# Side-chain requirements of a minibinder against a zinc/iron-chelating domain protein

An exposed β-strand poses a mixed chemical problem: its backbone needs hydrogen-bond partners, its nonpolar side chains need cover, and the charged groups around it must be paired or left in water. The site considered here, on a zinc/iron-chelating domain-containing protein from *Halodesulfovibrio*, presented this problem to a 71-residue minibinder.

Target sequence: MCSFSSNKVDPSVCERCAEKNKTCCHADPQNVEFCFPLADSEWEKIKVAAPDVDGANVLPNTPEFIKTLKRLFPHDINKIDTQFPANETHRVLQSNEKGYCVYLTEQGCQLPREARPWFCLVYPFWVRGKELTMFTAQGCLVCRETDTVEESLELLGMDESRVREIFSSLRSAWGFDKGE

Starting binder sequence: SSMRRAVRRALRNIRRILRENGAVLLNWEILVTLRGIVGPVWITIRLQGREEKIYPEFSIENVEREVRRLQ

Structure prediction before any mutation:
Amino acid sequence: MCSFSSNKVDPSVCERCAEKNKTCCHADPQNVEFCFPLADSEWEKIKVAAPDVDGANVLPNTPEFIKTLKRLFPHDINKIDTQFPANETHRVLQSNEKGYCVYLTEQGCQLPREARPWFCLVYPFWVRGKELTMFTAQGCLVCRETDTVEESLELLGMDESRVREIFSSLRSAWGFDKGE
Amino acid sequence: SSMRRAVRRALRNIRRILRENGAVLLNWEILVTLRGIVGPVWITIRLQGREEKIYPEFSIENVEREVRRLQ
């Protein structure tokens, strides 16, 4: 999923990703534990913005899902156990039969940016502990067109302050502190 | 400074470890910091005809441990 939160228009790289059918909005069926969970507040925004699309699925809090979240939030392990009890469930974005998010079109995500989940807005950036990082993966156009994290920030119309602001909102949506 | 160089170096090391243990790298995702590489988030490998997914917890050292566990 290509994200851009500081601008009302998606960067051109996200449109090119959609045209090549090589987007970050593809959920590998063999890797459901990497589908980031939707908070209730995020789902409410999506329902308002796209009321005709039933775009959420409910999945169990498997041990591997919980472990994946703990890897992403290494300083919040107790909070992960509290928010995602093993006997409960979480929402994720619904994927079609080919594993692509149901909101993905040939021109990118159909949701207006203000209705997108925080994870979608922050990706490919992440804050692990206190350090700004970037996911890099085989086949990602951003990673192919840039050579530094700073260049990637610029290409996506972002800066470190904005990434940290989005990440703080993501944490707040799950009841974590805002990224102290 | 070069994300591309840091990723290439990490992949070279990962491929070496996998080759030494009879595996082939198929796909990967790596976290990179502003100052350098953090490490692999996950990789997929071919091992003895099987595809396996490994979560090395951002450490190249964990790749060998996980491959040996799968054998």
């Amino acid at each position: 999923m290509c994200s851009f939160s500081s601008n009302k228009v998606d960067p051109s790289v996200c449109e090119r990703c959609a045209e090549k059918n090589k987007t970050c909005c593809h959920a590998d069926p063999q890797n459901v534990e990497f589908c980031f969970p939707l908070a209730d507040s995020e789902w409410e925004k999506i329902k308002v913005a796209a009321p005709d699309v039933d775009g959420a699925n409910v999945l169990p809090n498997t041990p591997e899902f919980i472990k994946t979240l703990k890897r992403l939030f290494p300083h919040d392990i107790n909070k992960i156990d509290t928010q995602f009890p093993a006997n409960e469930t979480h929402r994720v974005l619904q994927s079609n039969e080919k594993g692509y998010c149901v909101y993905l079109t040939e021109q990118g995500c159909q949701l207006p940016r203000e209705a997108r989940p925080w994870f979608c807005l922050v990706y490919p950036f992440w804050v692990r502990g206190k350090e700004l990082t970037m996911f890099t993966a085989q086949g990602c156009l951003v990673c192919r067109e840039t050579d530094t994290v700073e260049e990637s920030l610029e290409l996506l119309g972002m800066d470190e302050s904005r990434v940290r602001e989005i990440f703080s909102s993501l944490r707040s949506a799950w009841g974590f502190d805002k990224g102290e | 400074s070069s994300m591309r160089r840091a990723v290439r170096r990490a992949l070279r090391n990962i491929r070496r470890i996998l080759r030494e243990n009879g595996a082939v790298l198929l796909n990967w995702e790596i976290l990179v910091t502003l100052r350098g590489i953090v490490g692999p988030v996950w990789i997929t490998i071919r091992l003895q005809g099987r595809e396996e997914k490994i979560y090395p917890e951002f450490s190249i050292e964990n790749v060998e441990r996980e491959v040996r566990r799968l054998q």

All structures and effects were computed, not measured, and rest on a prediction model's assessment of the interface. Target residues are labelled as such; all others belong to the binder.

## 1. W28N/E29G

W28N/E29G was predicted to weaken binding greatly relative to the starting design. In the binder's first strand, W28 had covered target T136, A137 and Q138 and hydrogen-bonded to the last, while E29 lay against target F135 and A137. The variant could not be placed reliably. Lost packing or a strand loosened by glycine might have been responsible, but this trial did not separate the replacements.

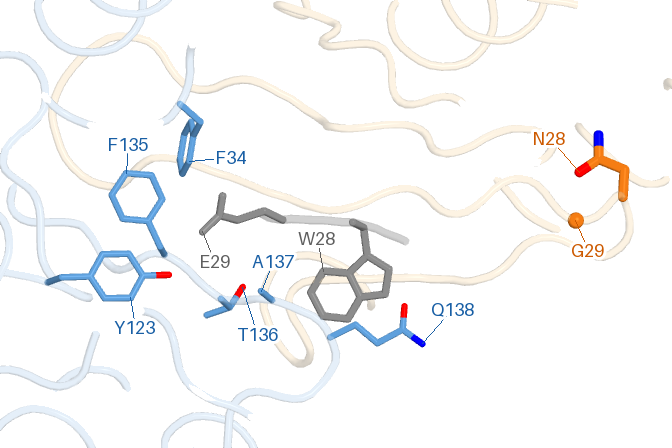
W28N/E29G laid onto the earlier pose near target F135, T136, A137 and Q138, with old side chains gray, new ones orange and target residues blue. Here and below, any dashes link polar atoms that lie close in one sampled model; the text follows the consensus of the predictions, so the two can differ.

## 2. E57R

Predicted affinity decreased with E57R. This loop glutamate had only grazed target R71; arginine rested against target E64 and formed a backbone hydrogen bond to target R71. However, M3 packing and an I30 hydrogen bond were both lost at target T136, suggesting that peripheral gains came at the expense of the central strand.

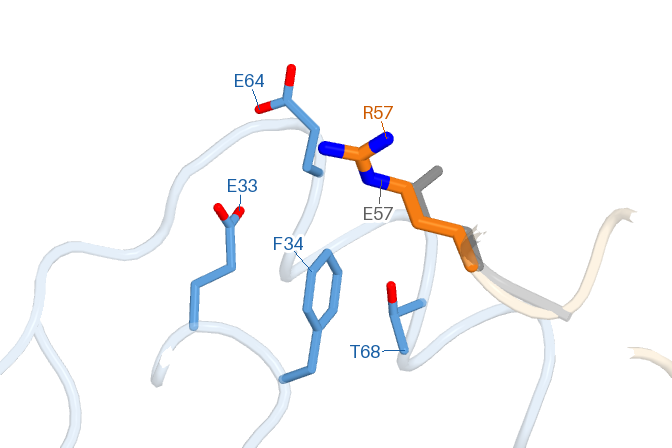
E57R near target F34, E64 and T68, with the old binder laid onto the new pose.

## 3. V41A/Y55P

V41A/Y55P left predicted affinity essentially unchanged. Alanine in the second strand gave up valine's contact with target F135, while the loop proline kept tyrosine's contact with target R71. F58 lost its packing, but W42 settled against target F34, L72 and F135, which may have compensated.

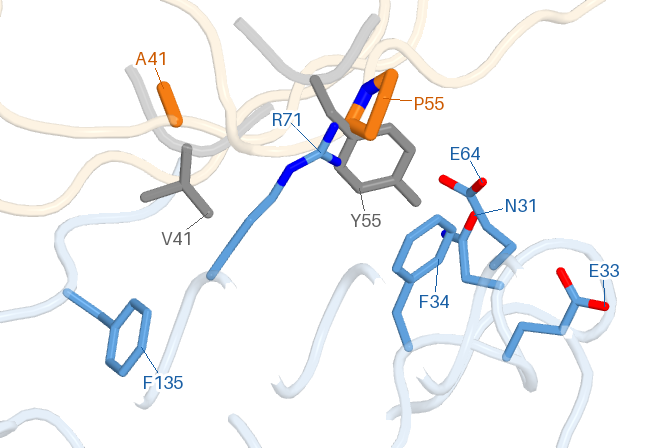
V41A/Y55P with target F34, R71 and F135.

## 4. M3F/K53R

M3F/K53R was predicted to strengthen binding greatly. In the first helix, phenylalanine retained methionine's contacts with target M134, T136, D147 and T148 and also reached target C143, T146 and V149. In the third strand, arginine preserved lysine's hydrogen bond to target N31 and added a salt bridge to target D28.

The broad ring plausibly filled its site more completely, and the guanidinium group could serve two polar partners, although neither contribution was isolated. The gain came despite the loss of the salt bridge from R4 to target D147, and this variant became the running best.

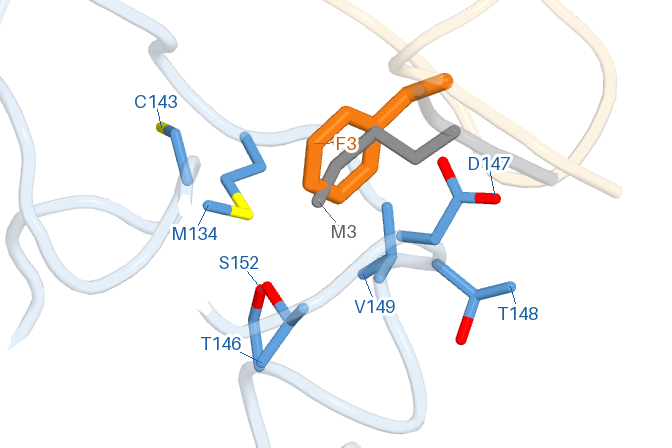
M3F among target M134, C143, T146, D147, T148 and V149.

## 5. Y55F

Against the new running best, Y55F was computed to be neutral. Removing the hydroxyl abolished this loop residue's hydrogen bond to target N31, while the ring stayed against target F34. The bond apparently contributed little, as is common where water competes for polar groups.

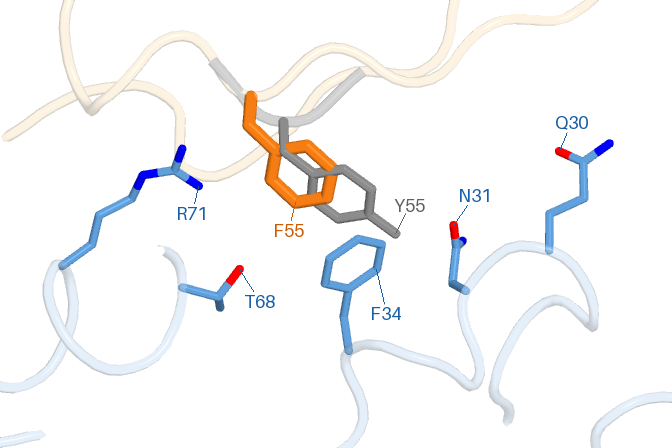
Y55F beside target N31 and F34.

## 6. E29M/Y55W

Predicted affinity held steady with E29M/Y55W. Methionine remained on target F135 but lost glutamate's hydrogen bond to target Y123 and contact with target A137. Tryptophan exchanged the bond to target N31 for wider packing across target F34, T68 and R71. The salt bridge from R53 to target D28 also disappeared, so gains and losses may have cancelled.

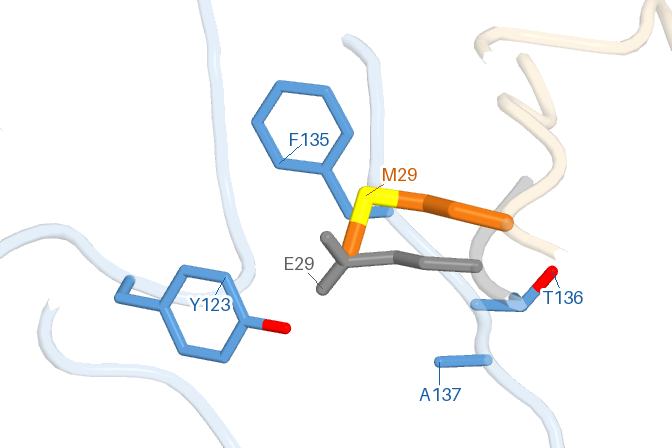
E29M with target Y123, F135 and A137.

## 7. S2F

The replacement S2F was predicted to impair binding. Serine, near the amino terminus, had hydrogen-bonded to target D147, whereas phenylalanine scarcely reached the surface. R4 regained its salt bridge to that aspartate but lost its backbone hydrogen bond to it. A small hydroxyl donor probably suited the carboxylate better than a bulky ring.

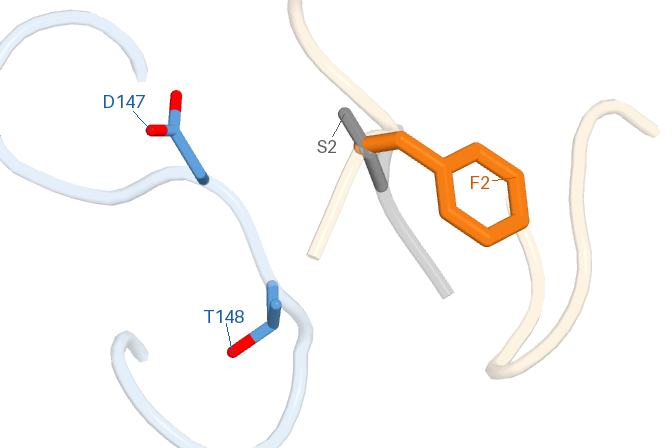
S2F beside target D147 and T148.

## 8. E51I/Y55F

With E51I/Y55F, predicted affinity was far lower, and no dependable binding geometry emerged. Because Y55F alone had been neutral in the same background, the result implicated E51I or the combination. E51 had merely brushed target Q30, so its contacts did not explain the loss; an effect on the binder's third strand, where it lay, remained conjectural.

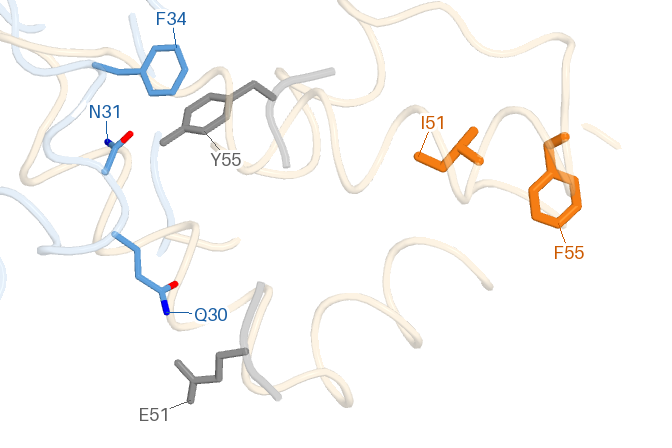
E51I/Y55F laid onto the earlier pose near target Q30, N31 and F34.

## 9. L34K

L34K was predicted to improve binding. In the loop after the first strand, leucine had lain against target V149 and E150. Lysine kept the latter contact and formed a salt bridge with target E160, suggesting that its methylene chain supplied packing while its amine reached an acidic partner. Elsewhere, the L26 backbone gained a hydrogen bond to target Q138, and Y55 left target F34. L34K joined M3F/K53R in the running best.

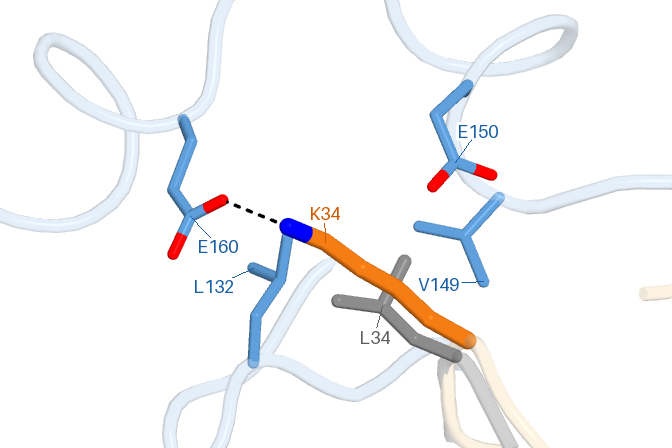
L34K among target L132, V149, E150 and E160.

## 10. E29I

E29I made no appreciable difference to predicted affinity. Like methionine earlier, isoleucine maintained contact with target F135 while giving up target Y123 and A137. Neither the glutamate's charge nor its hydrogen bond therefore seemed essential.

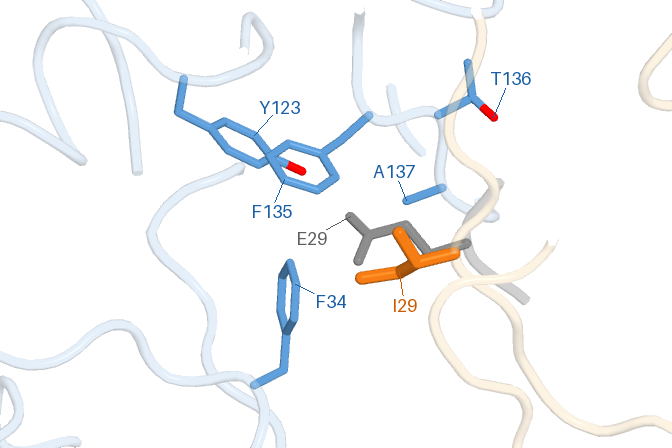
E29I near target Y123, F135 and A137.

## 11. R4K/W42H

The pair R4K/W42H was computed to be neither favorable nor unfavorable. In the first helix, lysine reproduced arginine's hydrogen bonds to the backbone of target R144 and T146, and met target D147 through a salt bridge in place of a backbone hydrogen bond. Either cationic donor appeared adequate. Position 42 stayed at the fringe of target N31 with either ring.

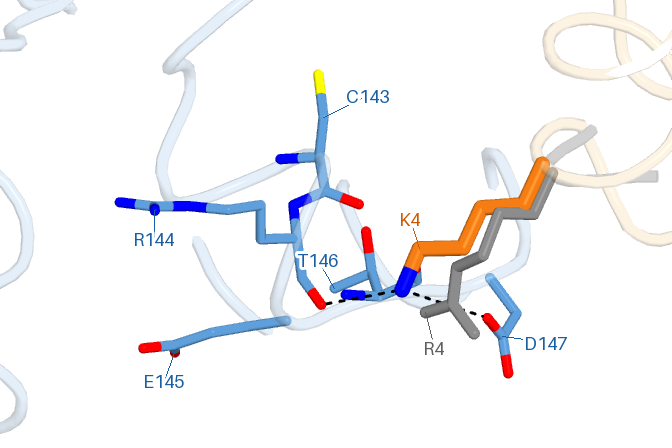
R4K with target R144, T146 and D147.

## 12. P40L

P40L was computed to be unfavorable. This second-strand proline had no persistent target contact, whereas leucine reached target R71 and R128. Meanwhile F3, L26 and K34 lost contacts with target V149, Q138 and E150, respectively, although R4 and K34 gained others. These mixed shifts offered no clear explanation; proline may have helped by restraining the binder's backbone.

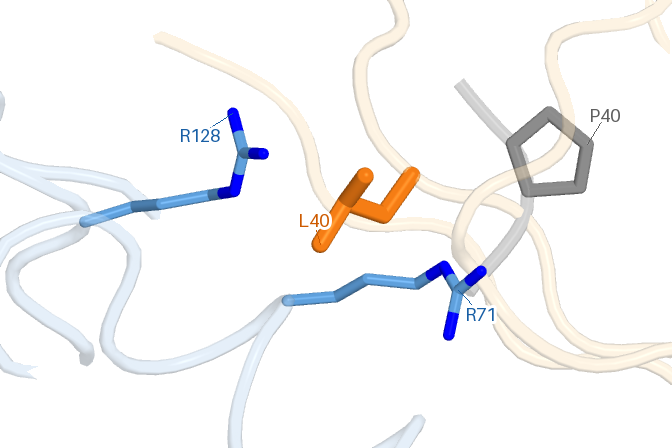
P40L near target R71 and R128, with the old binder laid onto the new pose.

## 13. S1M

Predicted affinity was about the same after S1M. Both terminal residues only skimmed target D147 and T148. The contacts from F3 to target V149 and from L26 to target Q138 vanished here too, making them unlikely to account by themselves for the preceding result.

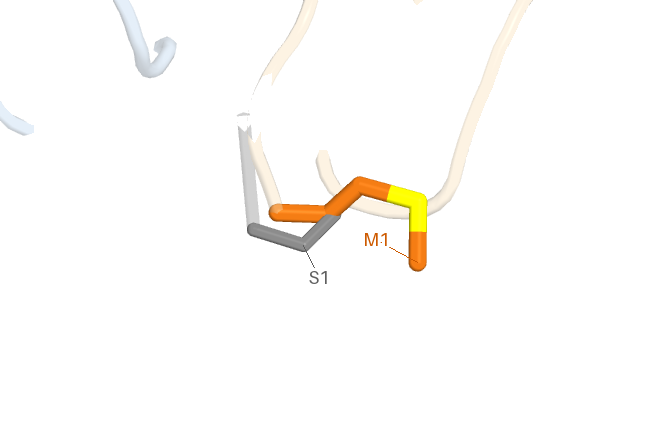
S1M, with no target residue close enough to be drawn.

## 14. Y55F

Repeated in the presence of K34, Y55F had little effect on predicted binding. Tyrosine had hydrogen-bonded to target N31 and touched target E64; phenylalanine lay against target F34 instead. The hydroxyl thus appeared dispensable in both backgrounds.

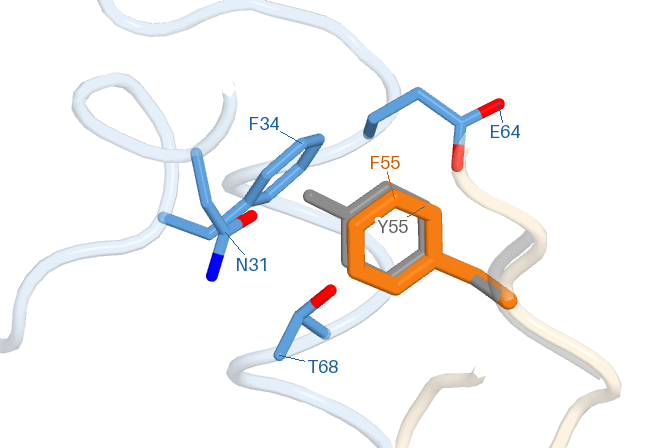
Y55F among target N31, F34, E64 and T68.

## 15. E29S

E29S was predicted to leave binding much as it was. Serine relinquished target Y123 and F135, kept target A137 and hydrogen-bonded to the backbone of target T136. Tolerance of so small a residue suggested that the loss in trial 1 arose from replacing W28, introducing glycine, or both, rather than simply from removing glutamate.

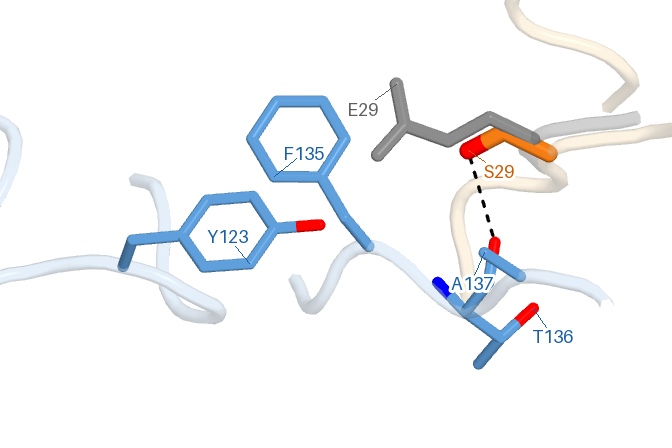
E29S beside target Y123, F135, T136 and A137.

## 16. V32S

V32S was predicted to weaken binding. This first-strand position kept its backbone pairing with target M134, but traded valine's packing against target M134 and T136 for a hydrogen bond to the threonine. Bonds from S2 and R4 to target D147 also shifted. The new polar contact probably could not repay the loss of a nonpolar, strand-favoring side chain.

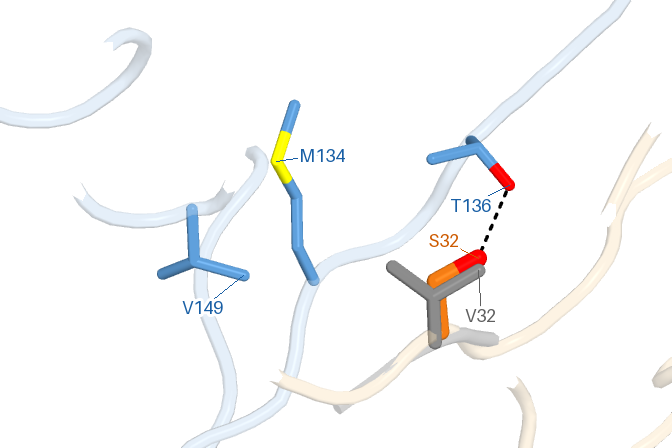
V32S with target M134, T136 and V149.

## The resulting design and the target's preferences

The best design overall carried M3F/L34K/K53R. Its interface was modelled with confidence, and its predicted affinity was far higher than that of the starting design.

Final binder sequence: SSFRRAVRRALRNIRRILRENGAVLLNWEILVTKRGIVGPVWITIRLQGREERIYPEFSIENVEREVRRLQ

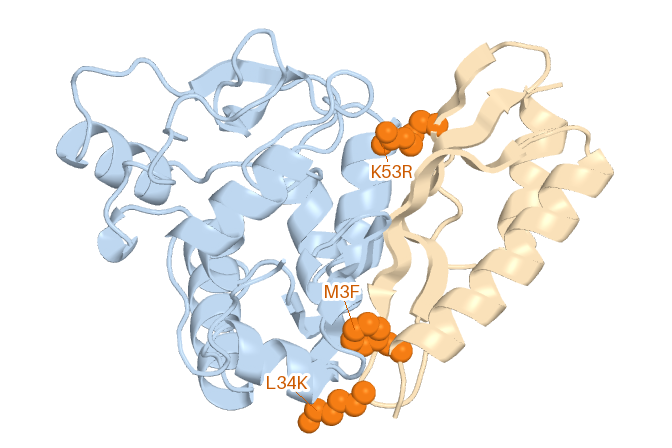
The final complex, with the target pale blue, the binder pale orange and the side chains of M3F/L34K/K53R as orange spheres.

The predictions favored a binder whose first strand paired through the backbones of W28, I30 and V32 with target Q138, T136 and M134, with nonpolar packing at position 32 and probably a large ring at 28. Beside it, they favored a small hydrogen-bond donor at position 2 and accepted either arginine or lysine at 4. Lysine at 34 was preferred to leucine near target E160, while an aromatic F3 and an R53 facing target D28 were supported as a pair.

Positions 1, 29 and 55 tolerated other side chains without predicted gain. The predictions argued against phenylalanine at 2, serine at 32, leucine at 40 and arginine at 57, even where these made new contacts, and most strongly against the combinations W28N/E29G and E51I/Y55F.